Fitting a minibinder to a bacterial DUF4143 protein

How can a small protein cover exposed aromatic and aliphatic side chains while also accommodating the charges and backbone groups among them? Burying nonpolar surface is favorable, but a polar group stripped of water needs a new partner. This is the problem posed by a site on a bacterial DUF4143 domain-containing protein, the target of a 63-residue minibinder. All structures and binding outcomes here come from computational prediction, and none is measured.

The target sequence, possibly a single domain of the protein, is: MTAMETLFHLLPSRVGNPLSVSGMARDLQVSPVSVKNWLDLFERFYLTFSIAPWTAKVARAIVKERKVYLFDLPRIKDNGARFENMVALELWRAVTSWNDLGWGEFGLHFIKNKEKQEVDFLLSRDHEPFLLVEAKLAEREPSAPLKKFQQALHVPALQLVEDGDSYRLLSNGDQKIMVSPAWLWLAGLP

The starting binder is: MIEKLKKLAKKATPKQKKKYNEAIKLFKKYPNADGMIIEPPGGMYQVIFSDEKEGKPKIINVY

Modelled complex:
Amino acid sequence: MTAMETLFHLLPSRVGNPLSVSGMARDLQVSPVSVKNWLDLFERFYLTFSIAPWTAKVARAIVKERKVYLFDLPRIKDNGARFENMVALELWRAVTSWNDLGWGEFGLHFIKNKEKQEVDFLLSRDHEPFLLVEAKLAEREPSAPLKKFQQALHVPALQLVEDGDSYRLLSNGDQKIMVSPAWLWLAGLP
Amino acid sequence: MIEKLKKLAKKATPKQKKKYNEAIKLFKKYPNADGMIIEPPGGMYQVIFSDEKEGKPKIINVY
């Protein structure tokens, strides 16, 4: 099995976390340039897609580790990671559609601060955040990071759950967080 | 909520305006309801609550 094939087979186990190119290169005993080129090839052939962390300065996002997601969900064995990837894919499809229609410059990101607090997804238009999304297998109290980032950004926030059948609208100070079954909310996307 | 929706409707295409007006009718019908608007892009989400029982959530996409 080639190092490139080995990289491809390792990706499902890494879904949900930023991918370390240097770490993968060390594990595969190849150059980081090779790993980067193979990841780019996978993306160009629509085997994977990736998202960068949100930063106010676009140039800083270029040098930061990205999260790599798969189009082929059954390859992901962890239920939480597979659900996060399904949400990522549906959001990616929507963003791609909005960009193709010329409705603006839309982006899909994750957001993480120095304290390692993280929200799974942030959507932007013309480099301005407009939606925070976290994905959970089951309904629970919105996470502390979701509340904190919503307070800082002043945008709508959403918790999508795999198991559930009704919306709820919860307060976060003077803002609201919607908890929704994923299938119900995602059905409204293009 | 209604005032924000009217503002959005003024900027909208005729098709989008129809969708904003649909949302406005719902909030007039259910004055105790609460909701959320996601902007941009053109998707709108609202959740309807009432003192007797929450109605089924309505999702109005404005694309």
């Amino acid at each position: 099995m080639t190092a490139m094939e080995t990289l491809f087979h390792l990706l499902p186990s890494r879904v949900g976390n930023p991918l370390s190119v240097s770490g993968m290169a060390r594990d595969l005993q190849v150059s980081p340039v090779s790993v980067k080129n193979w990841l780019d090839l996978f993306e160009r052939f629509y085997l994977t897609f990736s998202i960068a962390p949100w930063t106010a300065k676009v140039a800083r996002a270029i040098v930061k580790e990205r999260k790599v997601y798969l189009f082929d969900l059954p390859r992901i064995k962890d239920n939480g990671a597979r659900f996060e990837n399904m949400v990522a894919l549906e959001l990616w499809r929507a963003v791609t559609s909005w960009n193709d229609l010329g409705w603006g410059e839309f982006g899909l990101h994750f957001i993480k601060n120095k304290e390692k607090q993280e929200v799974d997804f942030l959507l932007s238009r013309d480099h301005e955040p407009f939606l925070l999304v976290e994905a959970k297998l089951a309904e629970r109290e919105p996470s502390a990071p979701l509340k904190k980032f919503q307070q800082a950004l002043h945008v709508p926030a959403l918790q999508l759950v795999e198991d559930g059948d009704s919306y709820r609208l919860l307060s976060n100070g003077d803002q609201k967080i919607m908890v929704s079954p994923a299938w119900l909310w995602l059905a409204g996307l293009p | 909520m209604i005032e924000k929706l009217k503002k959005l409707a003024k900027k909208a295409t005729p098709k989008q305006k129809k969708k904003y007006n649909e949302a406005i009718k719902l909030f007039k019908k259910y004055p105790n309801a609460d909701g959320m608007i996601i902007e941009p892009p053109g998707g709108m989400y609202q959740v309807i609550f009432s003192d007797e029982k929450e109605g089924k959530p309505k999702i109005i996409n404005v694309y």

The binder meets the target mainly through three strands. Each step makes a substitution in the reference, the best design so far, which at first is the starting binder.

What does I37->K do to a first-strand residue that only grazes target P156? Predicted affinity falls sharply. The variant has no reliable bound arrangement, and so slight a contact hardly explains the loss. Perhaps the charge disturbs the binder's own packing.

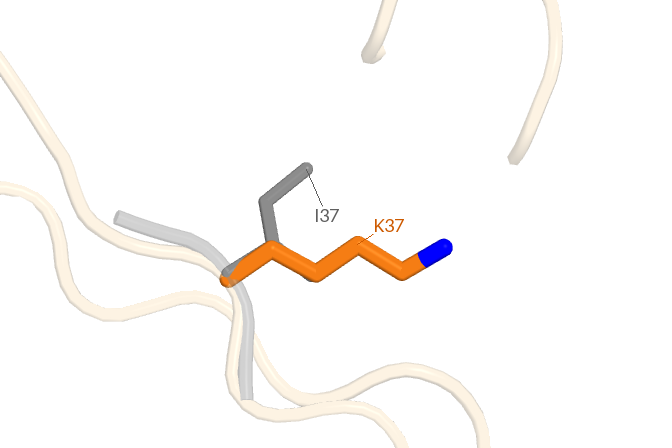
Binder substitution I37->K, with the old side chain gray and the new one orange; target residues, blue in close-ups, are too distant to appear here. Here and below, any dashes link polar atoms that lie close in one sampled model; a bond that most other predictions lack is treated as absent in the text.

Binder M36, on the same strand, lies against target P156, L169 and K176, so how does M36->I fare? It scores far below the reference. No dependable complex emerges. Isoleucine is also hydrophobic, but it branches near the backbone and may lack the reach and flexibility of methionine.

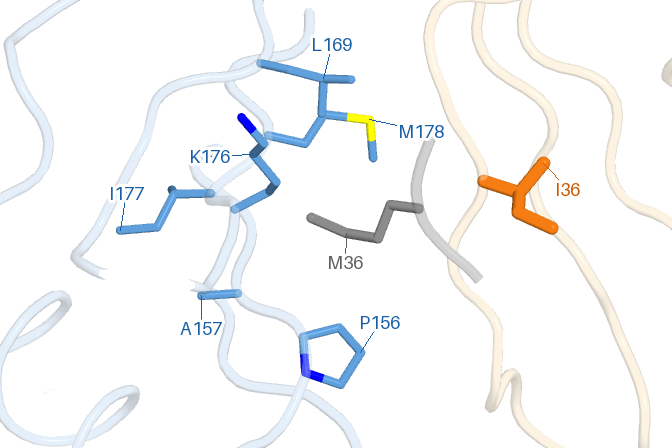
Binder M36->I beside target P156, L169, K176 and M178.

What follows from I38->W, where the first strand meets target F130, L131, P156 and W185? Predicted binding is much weaker. The binder cannot be placed with confidence, possibly because the indole is too bulky for the space isoleucine fills.

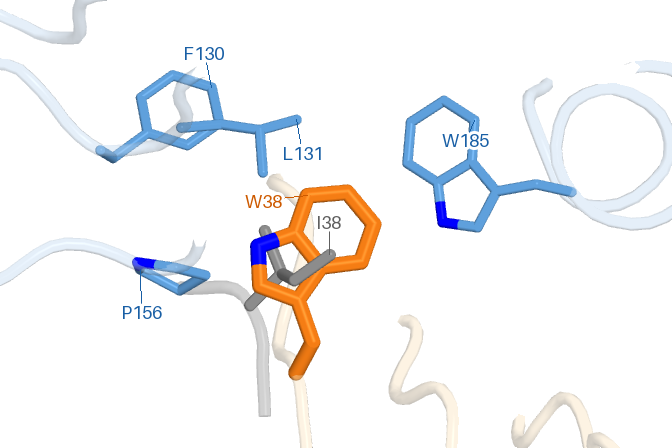
Binder I38->W with target F130, L131, P156 and W185.

What if M36->A trims the side chain that reaches target P156, L169 and K176? This is predicted to weaken binding, and the starting binder remains the reference. The placement is again uncertain. Together with the isoleucine result, this suggests that the patch suits a long, pliable side chain.

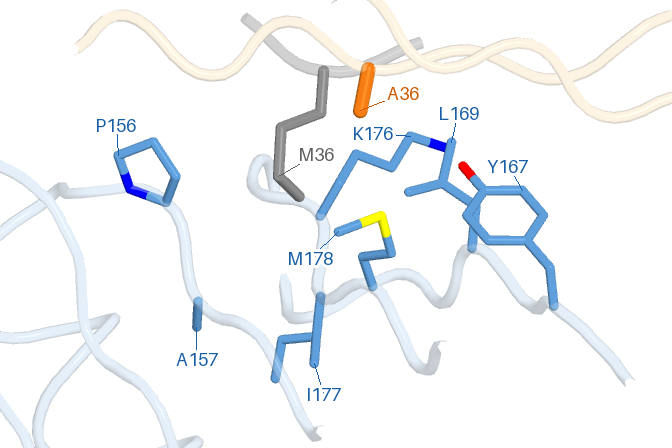
Binder M36->A near target P156, L169, K176 and M178.

G55, in the binder's third strand, has no lasting contact with the target, so what comes of G55->N? Predicted affinity rises, and this variant becomes the reference. The asparagine only brushes target S166 and Y167, while binder M44 gains packing against target W103 and F106. The benefit may therefore be indirect, through a shift in how the binder sits.

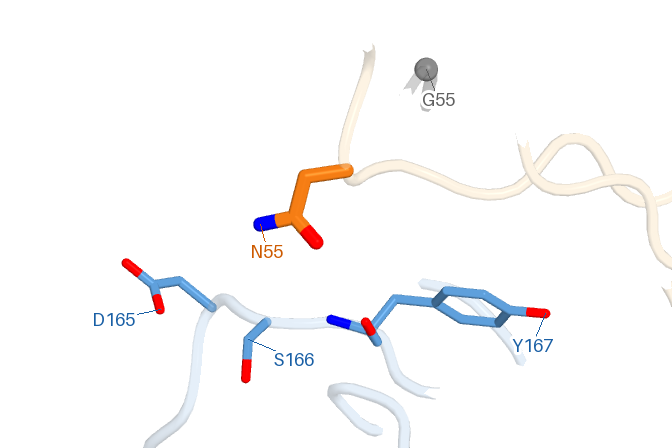
Binder G55->N near target D165, S166 and Y167, with the old binder overlaid on the new pose.

Binder P40 rests against target R125 and F130, so what happens when P40->D puts an acid at this first-strand position? Predicted affinity falls steeply. No trustworthy pose is found. A nearby arginine does not guarantee a salt bridge, and burying a carboxylate in place of a nonpolar ring may be costly.

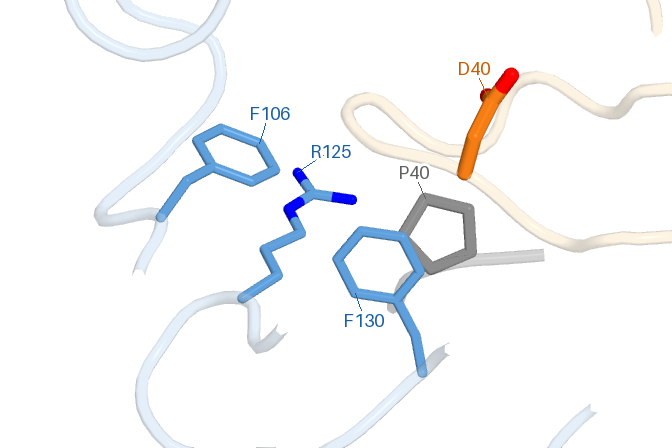
Binder P40->D with target F106, R125 and F130.

How does M44->Y affect a second-strand residue nestled among target W98, W103 and F106? Predicted binding is essentially unchanged, so methionine stays. The tyrosine hydrogen bonds to the backbone of target G188 and touches target P190. Elsewhere, binder I48 and S50 gain contact with target L169, while binder I38 and P41 lose target F130. Such gains and losses may cancel.

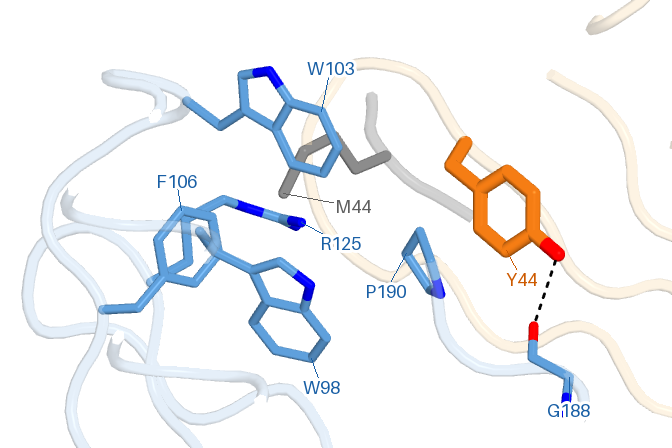
Binder M44->Y among target W98, W103, F106, G188 and P190.

Q46, in the binder's second strand, both leans on target W185 and hydrogen bonds to it, so what does Q46->I bring? The variant scores far below the reference. Its bound position is unresolved. An isoleucine side chain cannot hydrogen bond, which suggests that this polar link matters even beside a large aromatic ring.

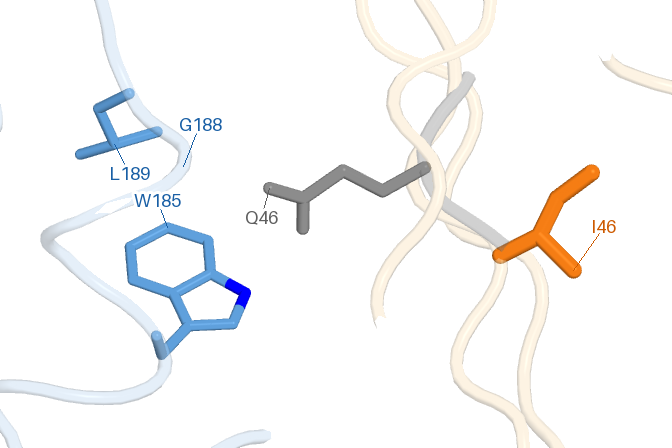
Binder Q46->I by target W185, G188 and L189, with the variant overlaid on the earlier pose.

What about P40->F, which replaces the proline beside target R125 and F130 with an aromatic residue? Predicted binding is stronger, and F40 joins N55 in the reference. The ring settles against target W98, W185, L189 and P190. Binder E39 gains a salt bridge to target R125, and binder P41 meets target W98 and W103, although some contacts go, including its backbone hydrogen bond to target R125. Covering the hydrophobic patch probably outweighs the losses, a job for which aspartate is poorly suited.

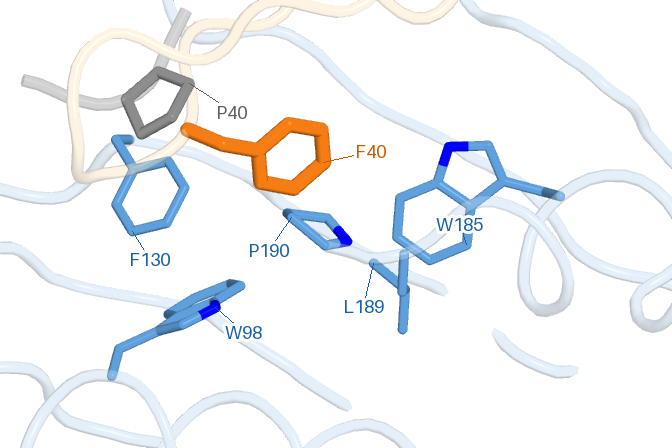
Binder P40->F with target W98, F130, W185, L189 and P190, the old binder overlaid on the new pose.

With binder I38 now against target L131 and P156, what is the effect of I38->L? Predicted affinity holds about level, and isoleucine is retained. Leucine touches target P156 and W185, and the salt bridge from binder E39 to target R125 disappears. The position seems to tolerate a reshaped side chain of equal size far more readily than tryptophan.

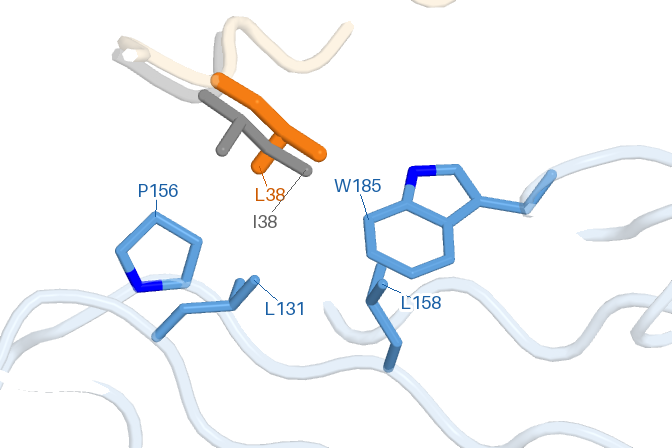
Binder I38->L beside target L131, P156, L158 and W185.

How does the binder respond to G42->P, in a loop where glycine just skims target W103? The substitution is predicted to strengthen binding and is carried forward. Proline lies against target R125. Its ring also restricts the backbone, which may lower the cost of ordering the loop.

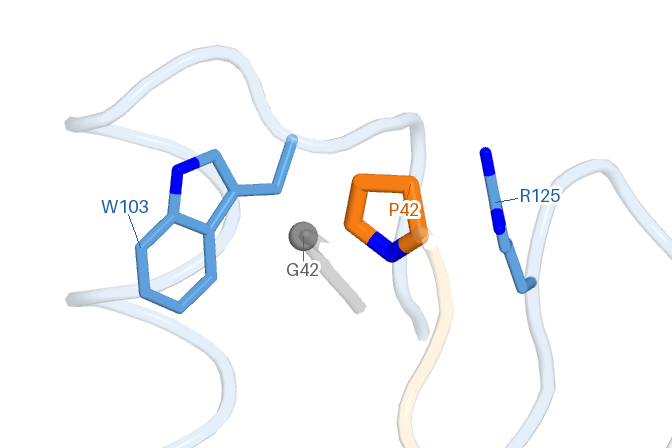
Binder G42->P with target W103 and R125.

In the third strand, binder P57 sits against target Y167, so where does P57->N lead? It scores above the reference and replaces it. Asparagine keeps the packing and adds a hydrogen bond to the backbone of target Y167, while binder E52 gains a salt bridge to target R168. Unlike proline, asparagine can donate hydrogen bonds, which likely suits this accessible stretch of target backbone.

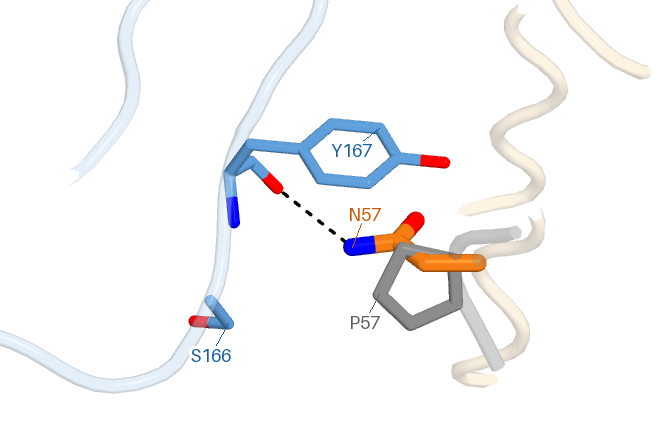
Binder P57->N beside target S166 and Y167.

What happens when Q46->K exchanges the amide that hydrogen bonds to target W185 for an amine? Predicted affinity falls, so glutamine stays. Lysine lies along target W185 but hydrogen bonds to the backbone of target G188 instead. As with isoleucine, the result points to the value of glutamine's particular bond to the tryptophan.

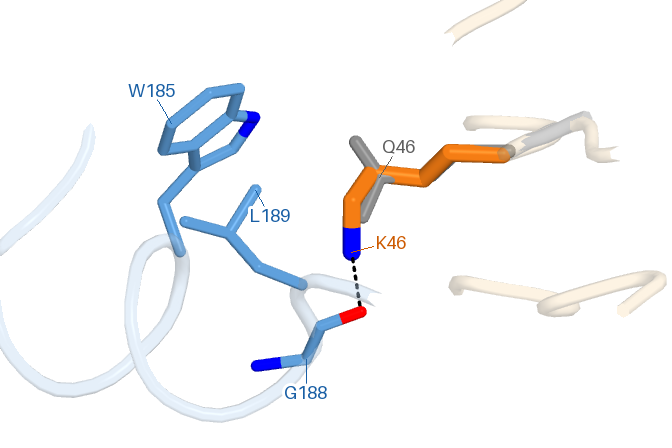
Binder Q46->K with target W185, G188 and L189.

F49, in the binder's second strand, makes a backbone hydrogen bond to target Y167, so how does F49->M compare? It scores about even with the reference, which keeps phenylalanine. The hydrogen bond persists, presumably because a main-chain contact depends little on which of these side chains is attached.

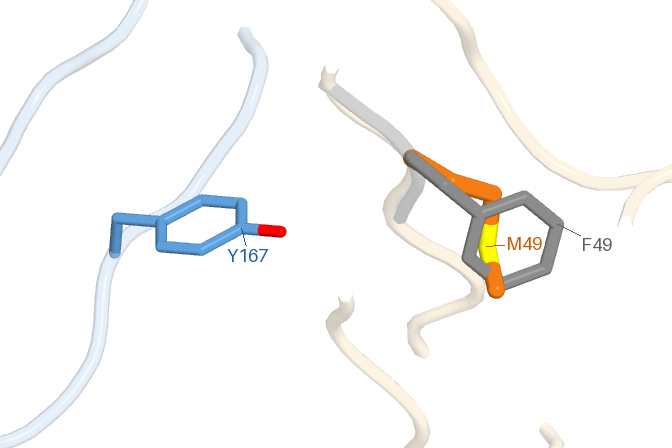
Binder F49->M next to target Y167.

What does the charge reversal E52->K do to a loop residue that forms a salt bridge with target R168? Predicted binding hardly moves, and the reference stands. Lysine loses the bridge and makes only glancing contact with target L169. The ion pair may be worth little, as is common where water competes for the charges.

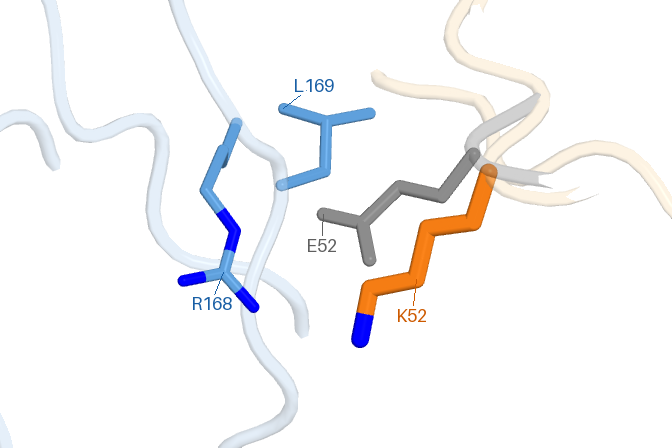
Binder E52->K near target R168 and L169.

And if E52->Q makes that same partner of target R168 neutral? Predicted affinity stays much the same, and glutamate remains. Glutamine lightly touches target R168 and L169. With acidic, basic and neutral residues faring alike, charge here appears to matter little.

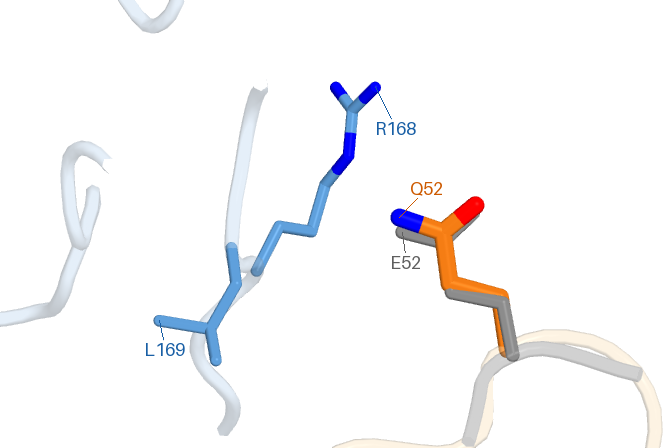
Binder E52->Q near target R168 and L169.

The best design overall carries P40->F/G42->P/G55->N/P57->N. Its predicted binding is far stronger than that of the starting binder, and its interface is modelled with confidence.

Its sequence is: MIEKLKKLAKKATPKQKKKYNEAIKLFKKYPNADGMIIEFPPGMYQVIFSDEKENKNKIINVY

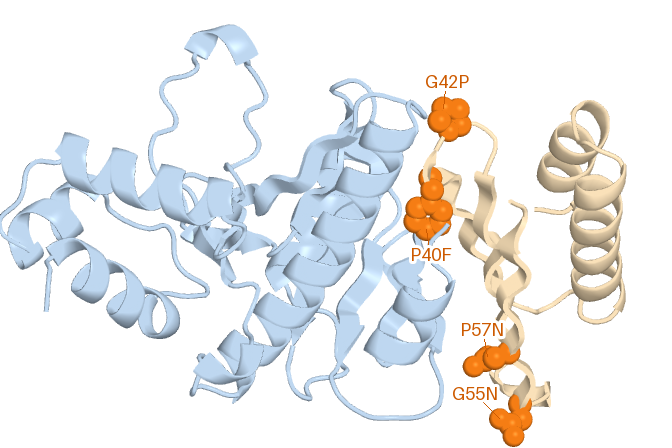
The final complex, with the target pale blue, the binder pale orange and the side chains that differ from the start as orange spheres.

What, then, does this target want? The predictions favor a first binder strand with well-fitted nonpolar side chains: flexible methionine at 36 against target P156, L169 and M178, a medium aliphatic residue at 38 beside target P156, and phenylalanine at 40 against target W98, W185, L189 and P190. They also favor proline at binder position 42, next to target R125, and asparagine at binder position 55, whose contribution may be indirect.

Among polar contacts, the predictions prefer binder Q46 bonded to target W185 and binder N57 bonded to the backbone of target Y167. Binder positions 44, 49 and 52 tolerate the alternatives tried. The choices to avoid, all predicted to weaken binding, are isoleucine or alanine at 36, lysine at 37, tryptophan at 38, aspartate at 40, and isoleucine or lysine at 46.